Scientist: The surface this binder covers is a patch of short strands and loops on a type II secretion system protein from an unclassified Roseateles. The binder is a nanobody, and both chains are numbered sequentially, without antibody numbering.

The target sequence is MLGLLALLGFGLSMAGPAWRDQVQRERETEWLRIGTLYAQALDSYVQSAPGSMTQPPAQLDDLLLDTRFIGVRRHLRQTYTDPLQPTLPWQLLRDEEGRIVGVFSSFEATPFLTQPPAGSRVQWRPQGSGYSRWAFVVAALPTNPSASIR

The starting nanobody is QVKLEESGGGSVQAGGSLRLSCAASGHTGDDVKMGWFRQVPGKEREGVARILIPRGKTWYADSVRDRFTISQDNAKNTVYLQMNSLKLEDTAIYYCTLSFTVDSRDRYKFFVWGQGTQVTVSS

In silico complex, binder last:
Amino acid sequence: MLGLLALLGFGLSMAGPAWRDQVQRERETEWLRIGTLYAQALDSYVQSAPGSMTQPPAQLDDLLLDTRFIGVRRHLRQTYTDPLQPTLPWQLLRDEEGRIVGVFSSFEATPFLTQPPAGSRVQWRPQGSGYSRWAFVVAALPTNPSASIR
Amino acid sequence: QVKLEESGGGSVQAGGSLRLSCAASGHTGDDVKMGWFRQVPGKEREGVARILIPRGKTWYADSVRDRFTISQDNAKNTVYLQMNSLKLEDTAIYYCTLSFTVDSRDRYKFFVWGQGTQVTVSS
């Protein structure tokens, strides 16, 4: 009787680290999915720009309702929190004009990801730590005659 | 969360000095650029100074070279902008930035922006 309870208690104590890793893997999968949706929404916004000037949005709400059009244009169906930190918003990357060009997570853990999966929009950066080394960014940035200086 | 907290702004007479501070919190990683942009209302933002963390390489706009000095305190994750010999045209909102690159060509910079601090220079 006592020996069986000790074996069950030992087995339960060894399951904790594996469970934590499984939760993180599932959240990392959702992080890749949602981050890619944001990058695709940013691409859609830039590529759909009326006229010849293509500029990223000034605020995330512009992805939900694009006010550059007379009709309703949505590039993203809803806002999402950071799947790795579900109570927190995504962190935003901006260009020199303050326009949104990407999103990232500041979650402080070692990613399981080592290379970008096929079809994802995630890019590795030498800067950053943990998940912040992986950003989801617009594929094409608008060209600015003075942007390469400073 | 990666956050930037600016301080040290205010009003000063022309020819005077101010020191701005920017403390970074959260995981920023190595080999990031921190620095300052400024904006006069109605005009585009302009870069003022940048420093590569932790190596210390600096850059300055021509309009502030030899008057402004950017420095770092890596133990506190803080950068400072010492502004000397201030002129009326230095009046602006000063934004701390932390920049990341995801492009090896270094032509597209991605920024986390602070909230800004007002610097006013009067005659």

What does the patch offer?

Colleague: The target has hydrophobic side chains at L93, V101, F104 and V137, a charged stretch from R94 to E96, and polar loop residues such as Q127 and S129. The nanobody reaches them through CDR3, CDR1 and some framework residues. All structures and binding changes here are computed, not measured. Each variant is compared with the parent sequence, meaning the best design so far.

Scientist: What is the expected binding outcome of F110P, in CDR3?

Colleague: Probably greatly diminished binding. The binder's F110 lies against target L93, V101, V137 and L141, and the variant has no reliable pose. Proline likely covers too little of that hydrophobic surface, and it also restricts the backbone.

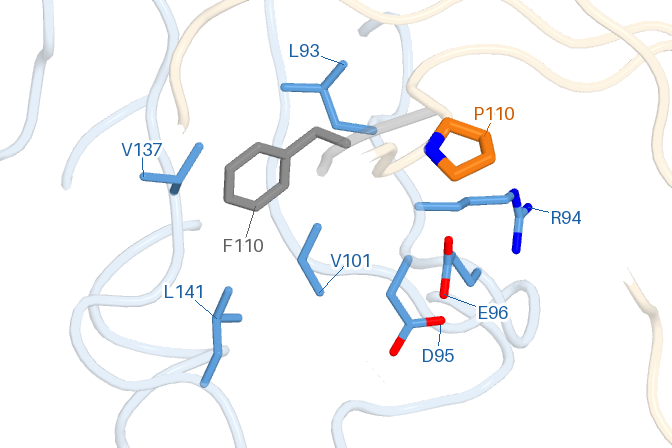
F110P is overlaid on the parent's pose near target L93, V101, V137 and L141, with the old side chain gray, the new one orange and target residues blue. Here and below, any dashes link polar atoms that lie close in one sampled model; the discussion ignores those that don't recur across predictions.

Scientist: What is the net effect of K109Y, next door?

Colleague: A large predicted loss. The binder's K109 only grazes target R94, D95 and R150, yet with tyrosine no convincing complex emerges. Such faint contacts don't explain the drop.

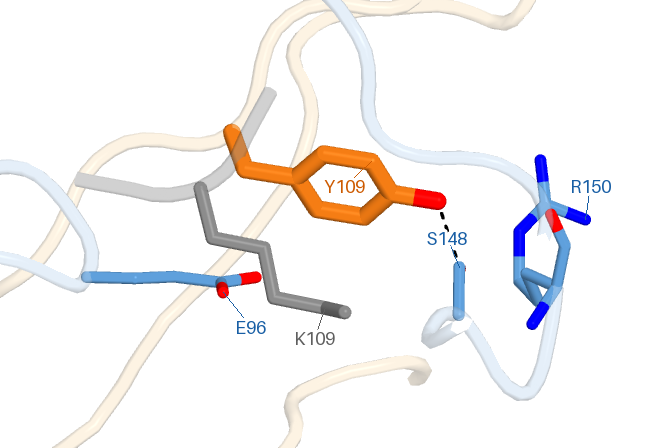
K109Y is shown with target E96, S148 and R150.

Scientist: Where does K109H land relative to the parent sequence?

Colleague: Far below it in the predictions, with the binder's placement uncertain. Like tyrosine, histidine replaces a flexible, positive side chain with a mostly uncharged ring. The loop may need lysine's charge or flexibility.

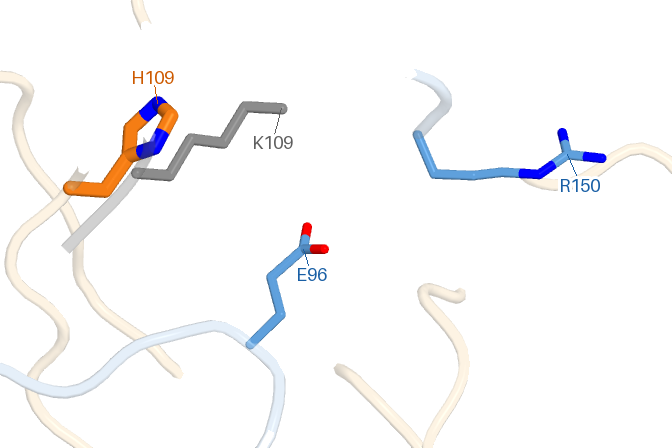
K109H is laid onto the parent's pose near target E96 and R150.

Scientist: How would you classify F100L/T101Q, both in CDR3?

Colleague: As strongly affinity-reducing, by prediction. In the parent, F100 rests on target L93, R125 and Q127, while T101 hydrogen-bonds to that same Q127. Leucine lacks the flat ring and glutamine moves the polar group outward. No dependable pose results, and either substitution could be responsible.

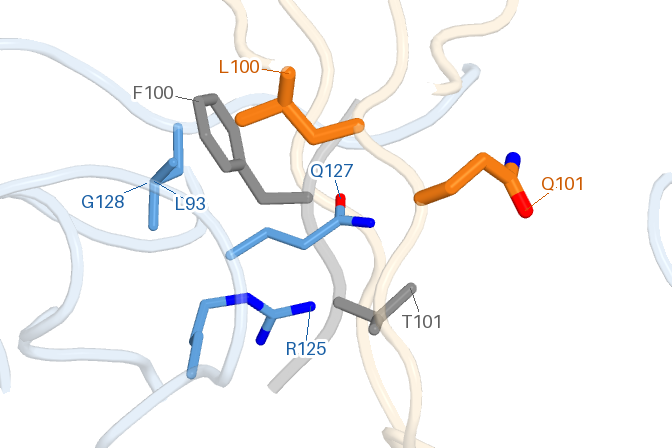
F100L/T101Q appears with target L93, R125, Q127 and G128.

Scientist: What should we expect from F100S alone?

Colleague: Probably much weaker binding, with no settled pose. Serine is too small to span target L93, R125 and Q127, so I infer that the broad face of the binder's ring matters here.

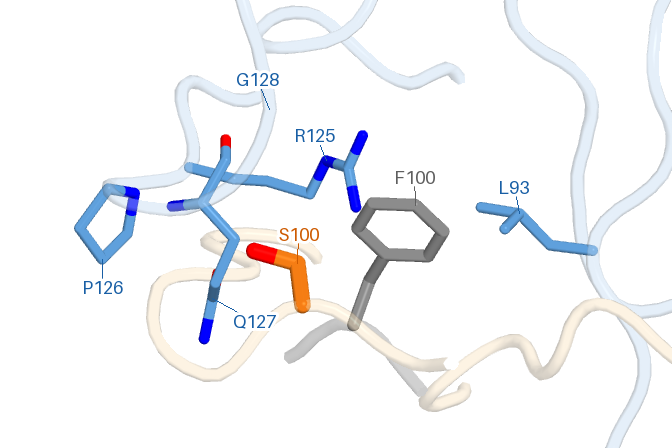
F100S is overlaid on the parent's pose beside target L93, R125 and Q127.

Scientist: What is the net effect of H27D, in CDR1?

Colleague: A predicted gain in binding. Histidine leans on target E108 and hydrogen-bonds to S129. Aspartate sits against target S129 and bonds to both it and S132, plausibly because a carboxylate is a good acceptor for serine's hydrogen bonds. Elsewhere, binder R107 gains contact with target L141 and binder Y108 with V138, while binder Q1 loses its bond to the target's P89 backbone. H27D joins the parent sequence.

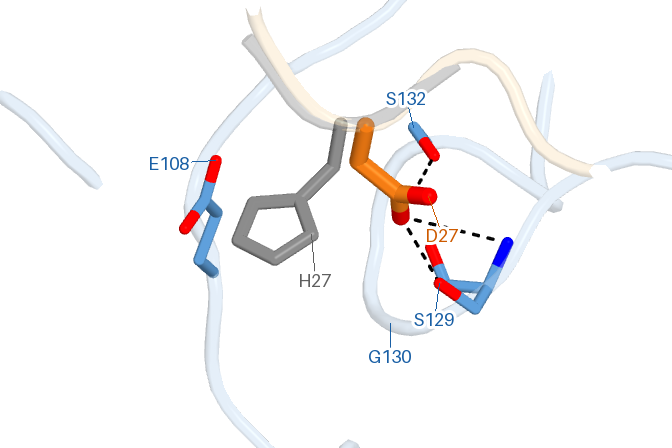
H27D is shown with target E108, S129, G130 and S132.

Scientist: Where does V112P, at the end of CDR3, land?

Colleague: Far below the parent in predicted binding, and without a trustworthy pose. The binder's V112 touches target F104 and follows F111, whose backbone pairs with target R94. Proline may distort that stretch as well as alter the hydrophobic contact.

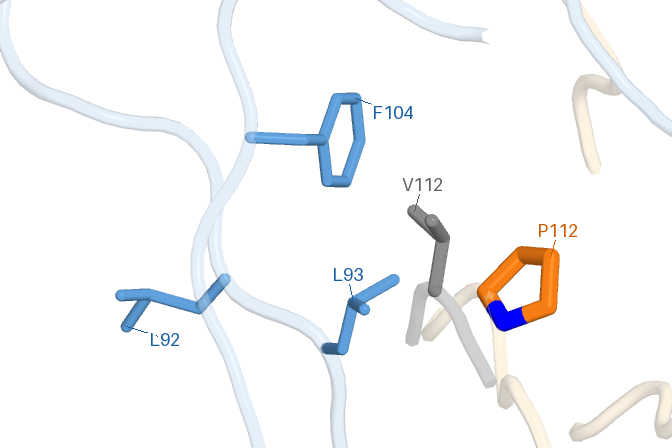
V112P appears with target L92, L93 and F104.

Scientist: Is D27A affinity-enhancing, affinity-reducing or neutral?

Colleague: Roughly neutral, as modelled. Alanine gives up aspartate's contacts with target S129, but its backbone hydrogen-bonds to target E108 and S132, and it nestles against E108. Binder R107 loses target L141, and binder Y108 loses V101 and V138. The backbone bonds may compensate, so the carboxylate looks dispensable. The parent keeps D27.

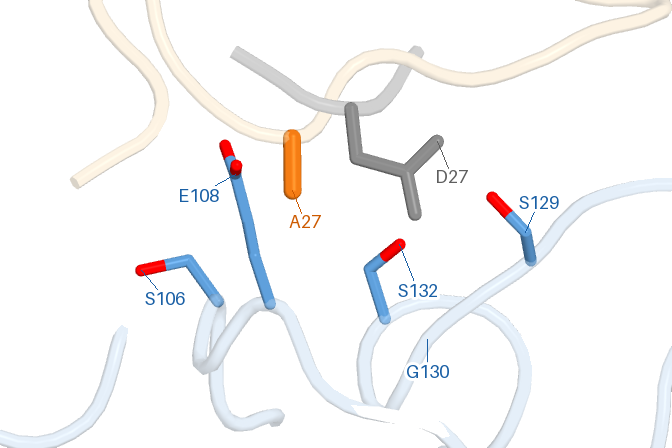
D27A is shown with target S106, E108, S129 and S132.

Scientist: What is the expected outcome of D27S?

Colleague: Probably diminished binding. Serine hydrogen-bonds to target S129, contacts E108 and bonds to it through the backbone, but has no bond to S132. The binder's R107 and Y108 lose the same contacts as with alanine. Aspartate and alanine both bond to target S132, whereas histidine and serine don't, which suggests that this bond is the useful one.

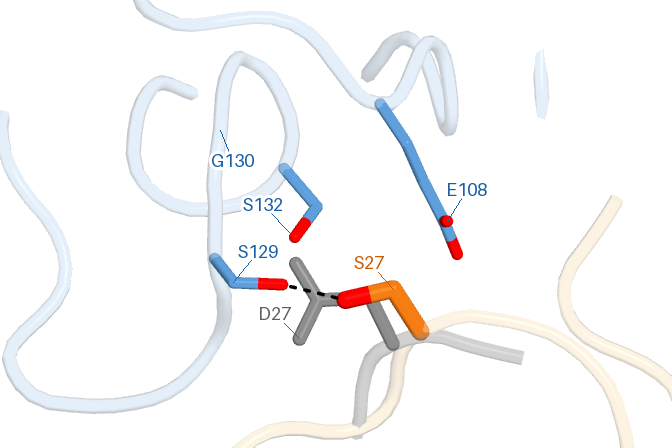
D27S appears with target E108, S129, G130 and S132.

Scientist: What is the net effect of R50Y/K109R, in CDR2 and CDR3?

Colleague: A large computed loss. In this parent, R50 has no consistent target contact, and K109 lies against target E96. The variant cannot be placed with confidence. Arginine preserves the charge at 109, but with R50Y alongside it we can't tell whether it is tolerated.

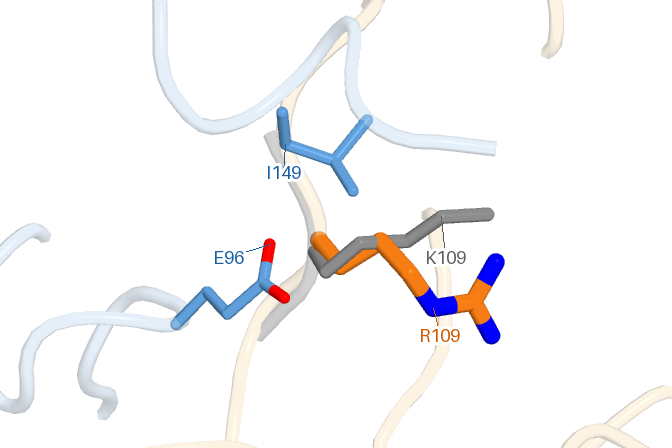
The K109R substitution is shown with target E96 and I149.

Scientist: Where does D31Y/F111W land?

Colleague: Far below the parent, by prediction. The binder's D31, in CDR1, just brushes target Q127. Its F111, in CDR3, pairs backbones with target R94 and lies along R94, D95 and E96. Both substitutions add bulk, and no clear pose remains. Crowding is possible, but neither can be blamed individually.

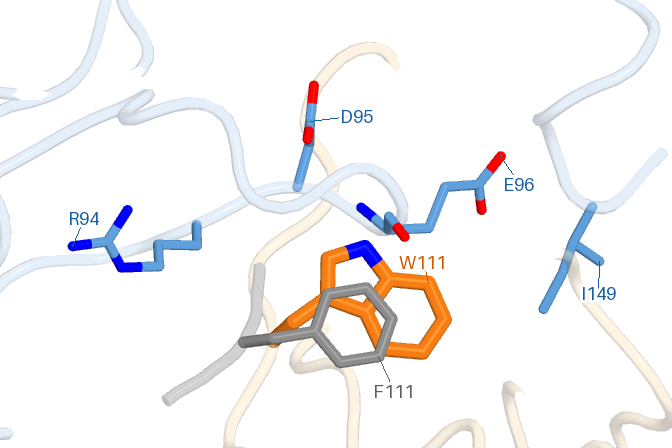
The F111W substitution is shown with target R94, D95, E96 and I149.

Scientist: How would you classify F111Y?

Colleague: As affinity-enhancing, in the predictions. Tyrosine retains the backbone pairing with target R94 and the packing on D95 and E96, though not on R94, and adds a hydrogen bond to E96. A ring of similar size with a hydroxyl seems well suited to this acidic edge. Binder F100 also gains target F104, while binder V102 loses V137. The parent now carries H27D/F111Y.

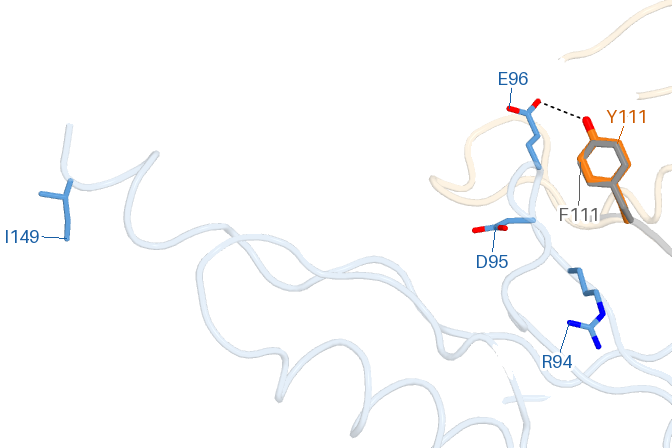
F111Y appears with target R94, D95, E96 and I149.

Scientist: What should we expect from F100G/F110V?

Colleague: Probably far weaker binding. The parent's F100 now touches target L93, F104, R125, S132 and A135, and its F110 covers L93, V101 and V137. The variant has no credible pose. Removing both rings presumably strips away much of the hydrophobic packing, though their shares can't be separated.

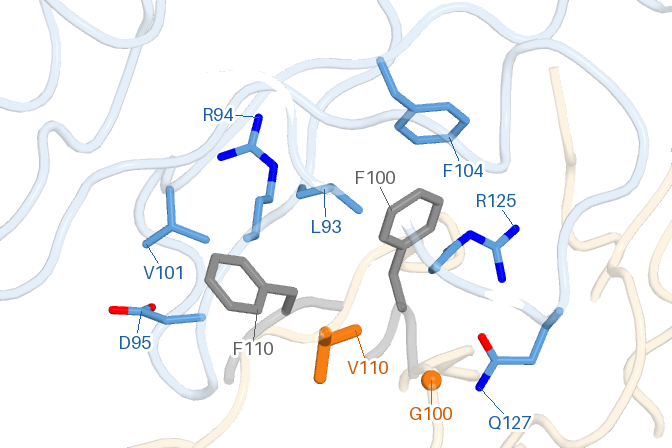
F100G/F110V is laid onto the parent's pose near target L93, V101, F104 and R125.

Scientist: What is the net effect of F100Y?

Colleague: A large predicted loss, with the pose left unresolved. Tyrosine keeps the ring but adds a hydroxyl. That may fit poorly in the particular arrangement this parent adopts, where F100 sits against target L93, F104 and A135.

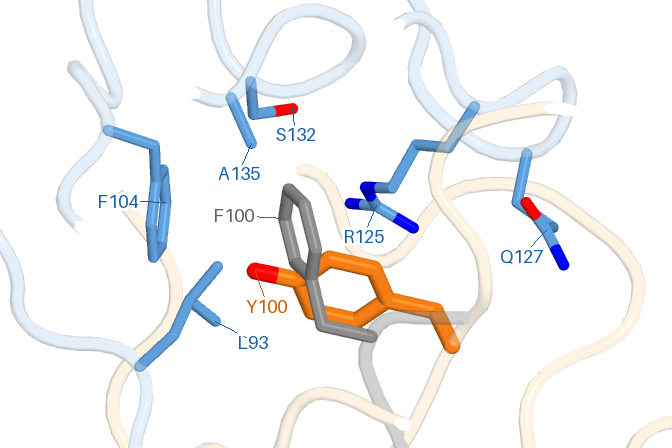
F100Y is overlaid on the parent's pose among target L93, F104, R125, S132 and A135.

Scientist: Where does F100N land?

Colleague: Far below the parent in modelled binding, again without a reliable pose. Asparagine is small and polar, and probably cannot replace the ring's packing against target L93, F104 and R125.

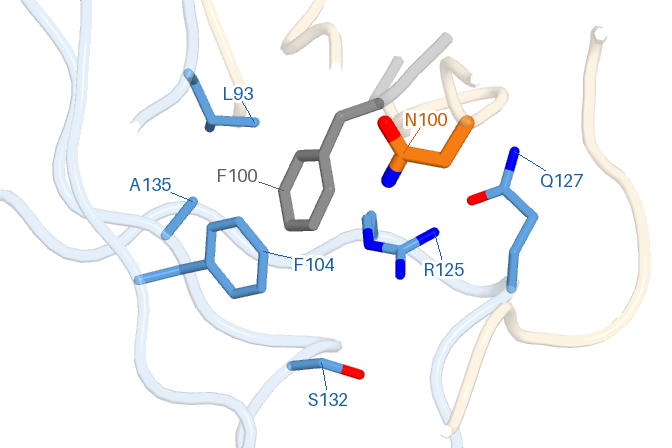
F100N is overlaid on the parent's pose among target L93, F104, R125, S132 and A135.

Scientist: How would you classify K109Y on the current parent?

Colleague: As strongly affinity-reducing, by prediction, with no well-defined complex. The binder's K109 now both touches target E96 and forms a salt bridge with it, which tyrosine cannot do. But tyrosine also fares badly in the starting design, which lacks that bridge, so this is at most a partial explanation.

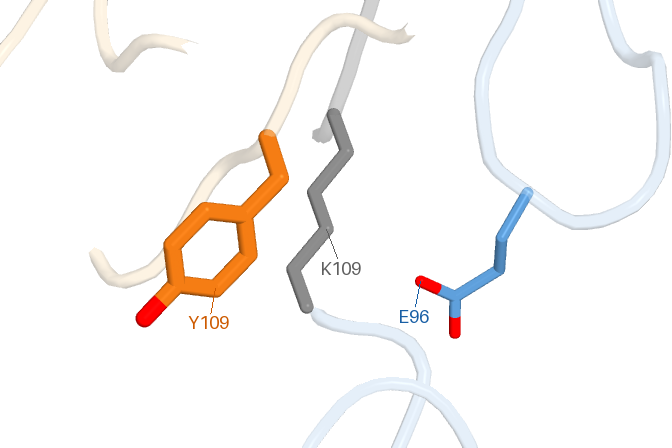
K109Y is shown beside target E96.

Scientist: What is the expected outcome of F100Y/Y108R?

Colleague: Probably improved binding. At binder position 108, in CDR3, tyrosine's packing on target P56, V101 and V138 gives way to arginine hydrogen-bonding to the V138 and A139 backbone and resting on A140. Arginine's long side chain is well suited to reaching backbone carbonyls. The binder's Y100 lies on target R125 and Q127, leaving L93, F104, S132 and A135. Binder V102 gains target R125 and V137, while binder D27 loses a bond to the S129 backbone.

Since F100Y alone is predicted to be far worse, Y108R makes the difference when Y100 is present, perhaps by letting the loop settle differently. Its effect without F100Y is unknown. Both are carried forward.

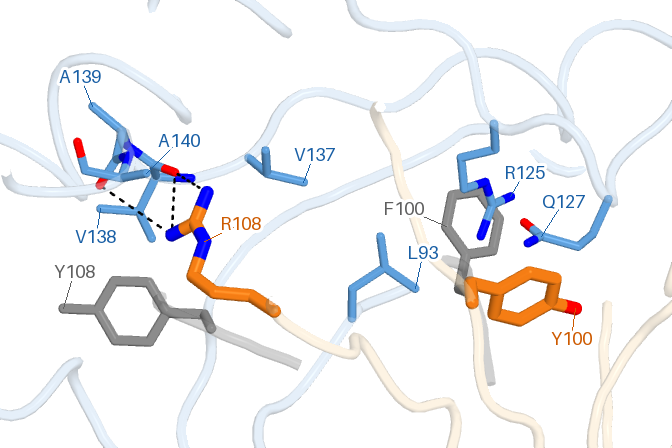
F100Y/Y108R is shown with target R125, Q127, V138, A139 and A140.

Scientist: What is the net effect of F110V?

Colleague: A large predicted loss. The binder's F110 still covers target L93, V101 and V137, and with valine no convincing pose is found. Valine is hydrophobic but short, so, taken with the proline variant, this suggests that the site needs phenylalanine's reach.

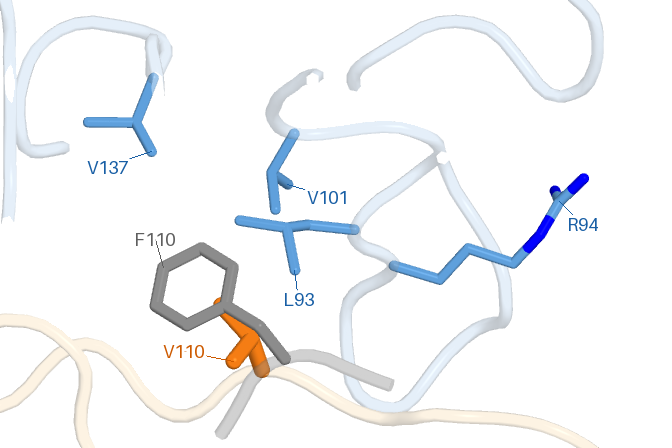
F110V appears with target L93, R94, V101 and V137.

Scientist: Which design is best overall?

Colleague: The one carrying H27D/F100Y/Y108R/F111Y. It is predicted to bind far better than the starting nanobody, and its interface is modelled with confidence.

Its sequence is QVKLEESGGGSVQAGGSLRLSCAASGDTGDDVKMGWFRQVPGKEREGVARILIPRGKTWYADSVRDRFTISQDNAKNTVYLQMNSLKLEDTAIYYCTLSYTVDSRDRRKFYVWGQGTQVTVSS

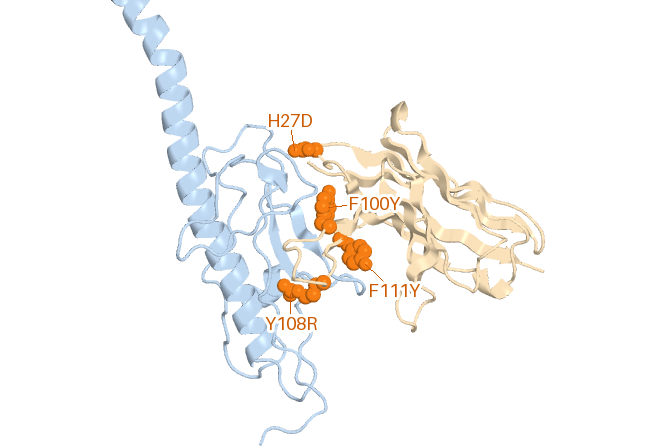
The whole final complex has the target in pale blue, the binder in pale orange and the side chains that differ from the start as orange spheres.

Scientist: So what does this target want from a binder?

Colleague: The predictions favor a CDR3 built around aromatic side chains. Binder position 110 wants phenylalanine over target L93, V101 and V137. Position 111 favors tyrosine, pairing backbones with target R94 and hydrogen-bonding to E96. Position 100 needs a ring against target R125, either phenylalanine or tyrosine accompanied by R108, which reaches the target backbone at V138 and A139.

Around these, the favored design keeps lysine at binder position 109, valine at 112 against target F104, and threonine at 101 bonding to target Q127. In CDR1, position 27 does best with a bond to target S132, from aspartate or from alanine's backbone. Framework residues contribute too, with binder Q1 and V2 at target Q91, and binder F37 and W113 at E96.

The predictions argue against proline at binder positions 110 and 112, small side chains at 100 and 110, tyrosine or histidine at 109, serine or histidine at 27, and tyrosine at 100 without R108.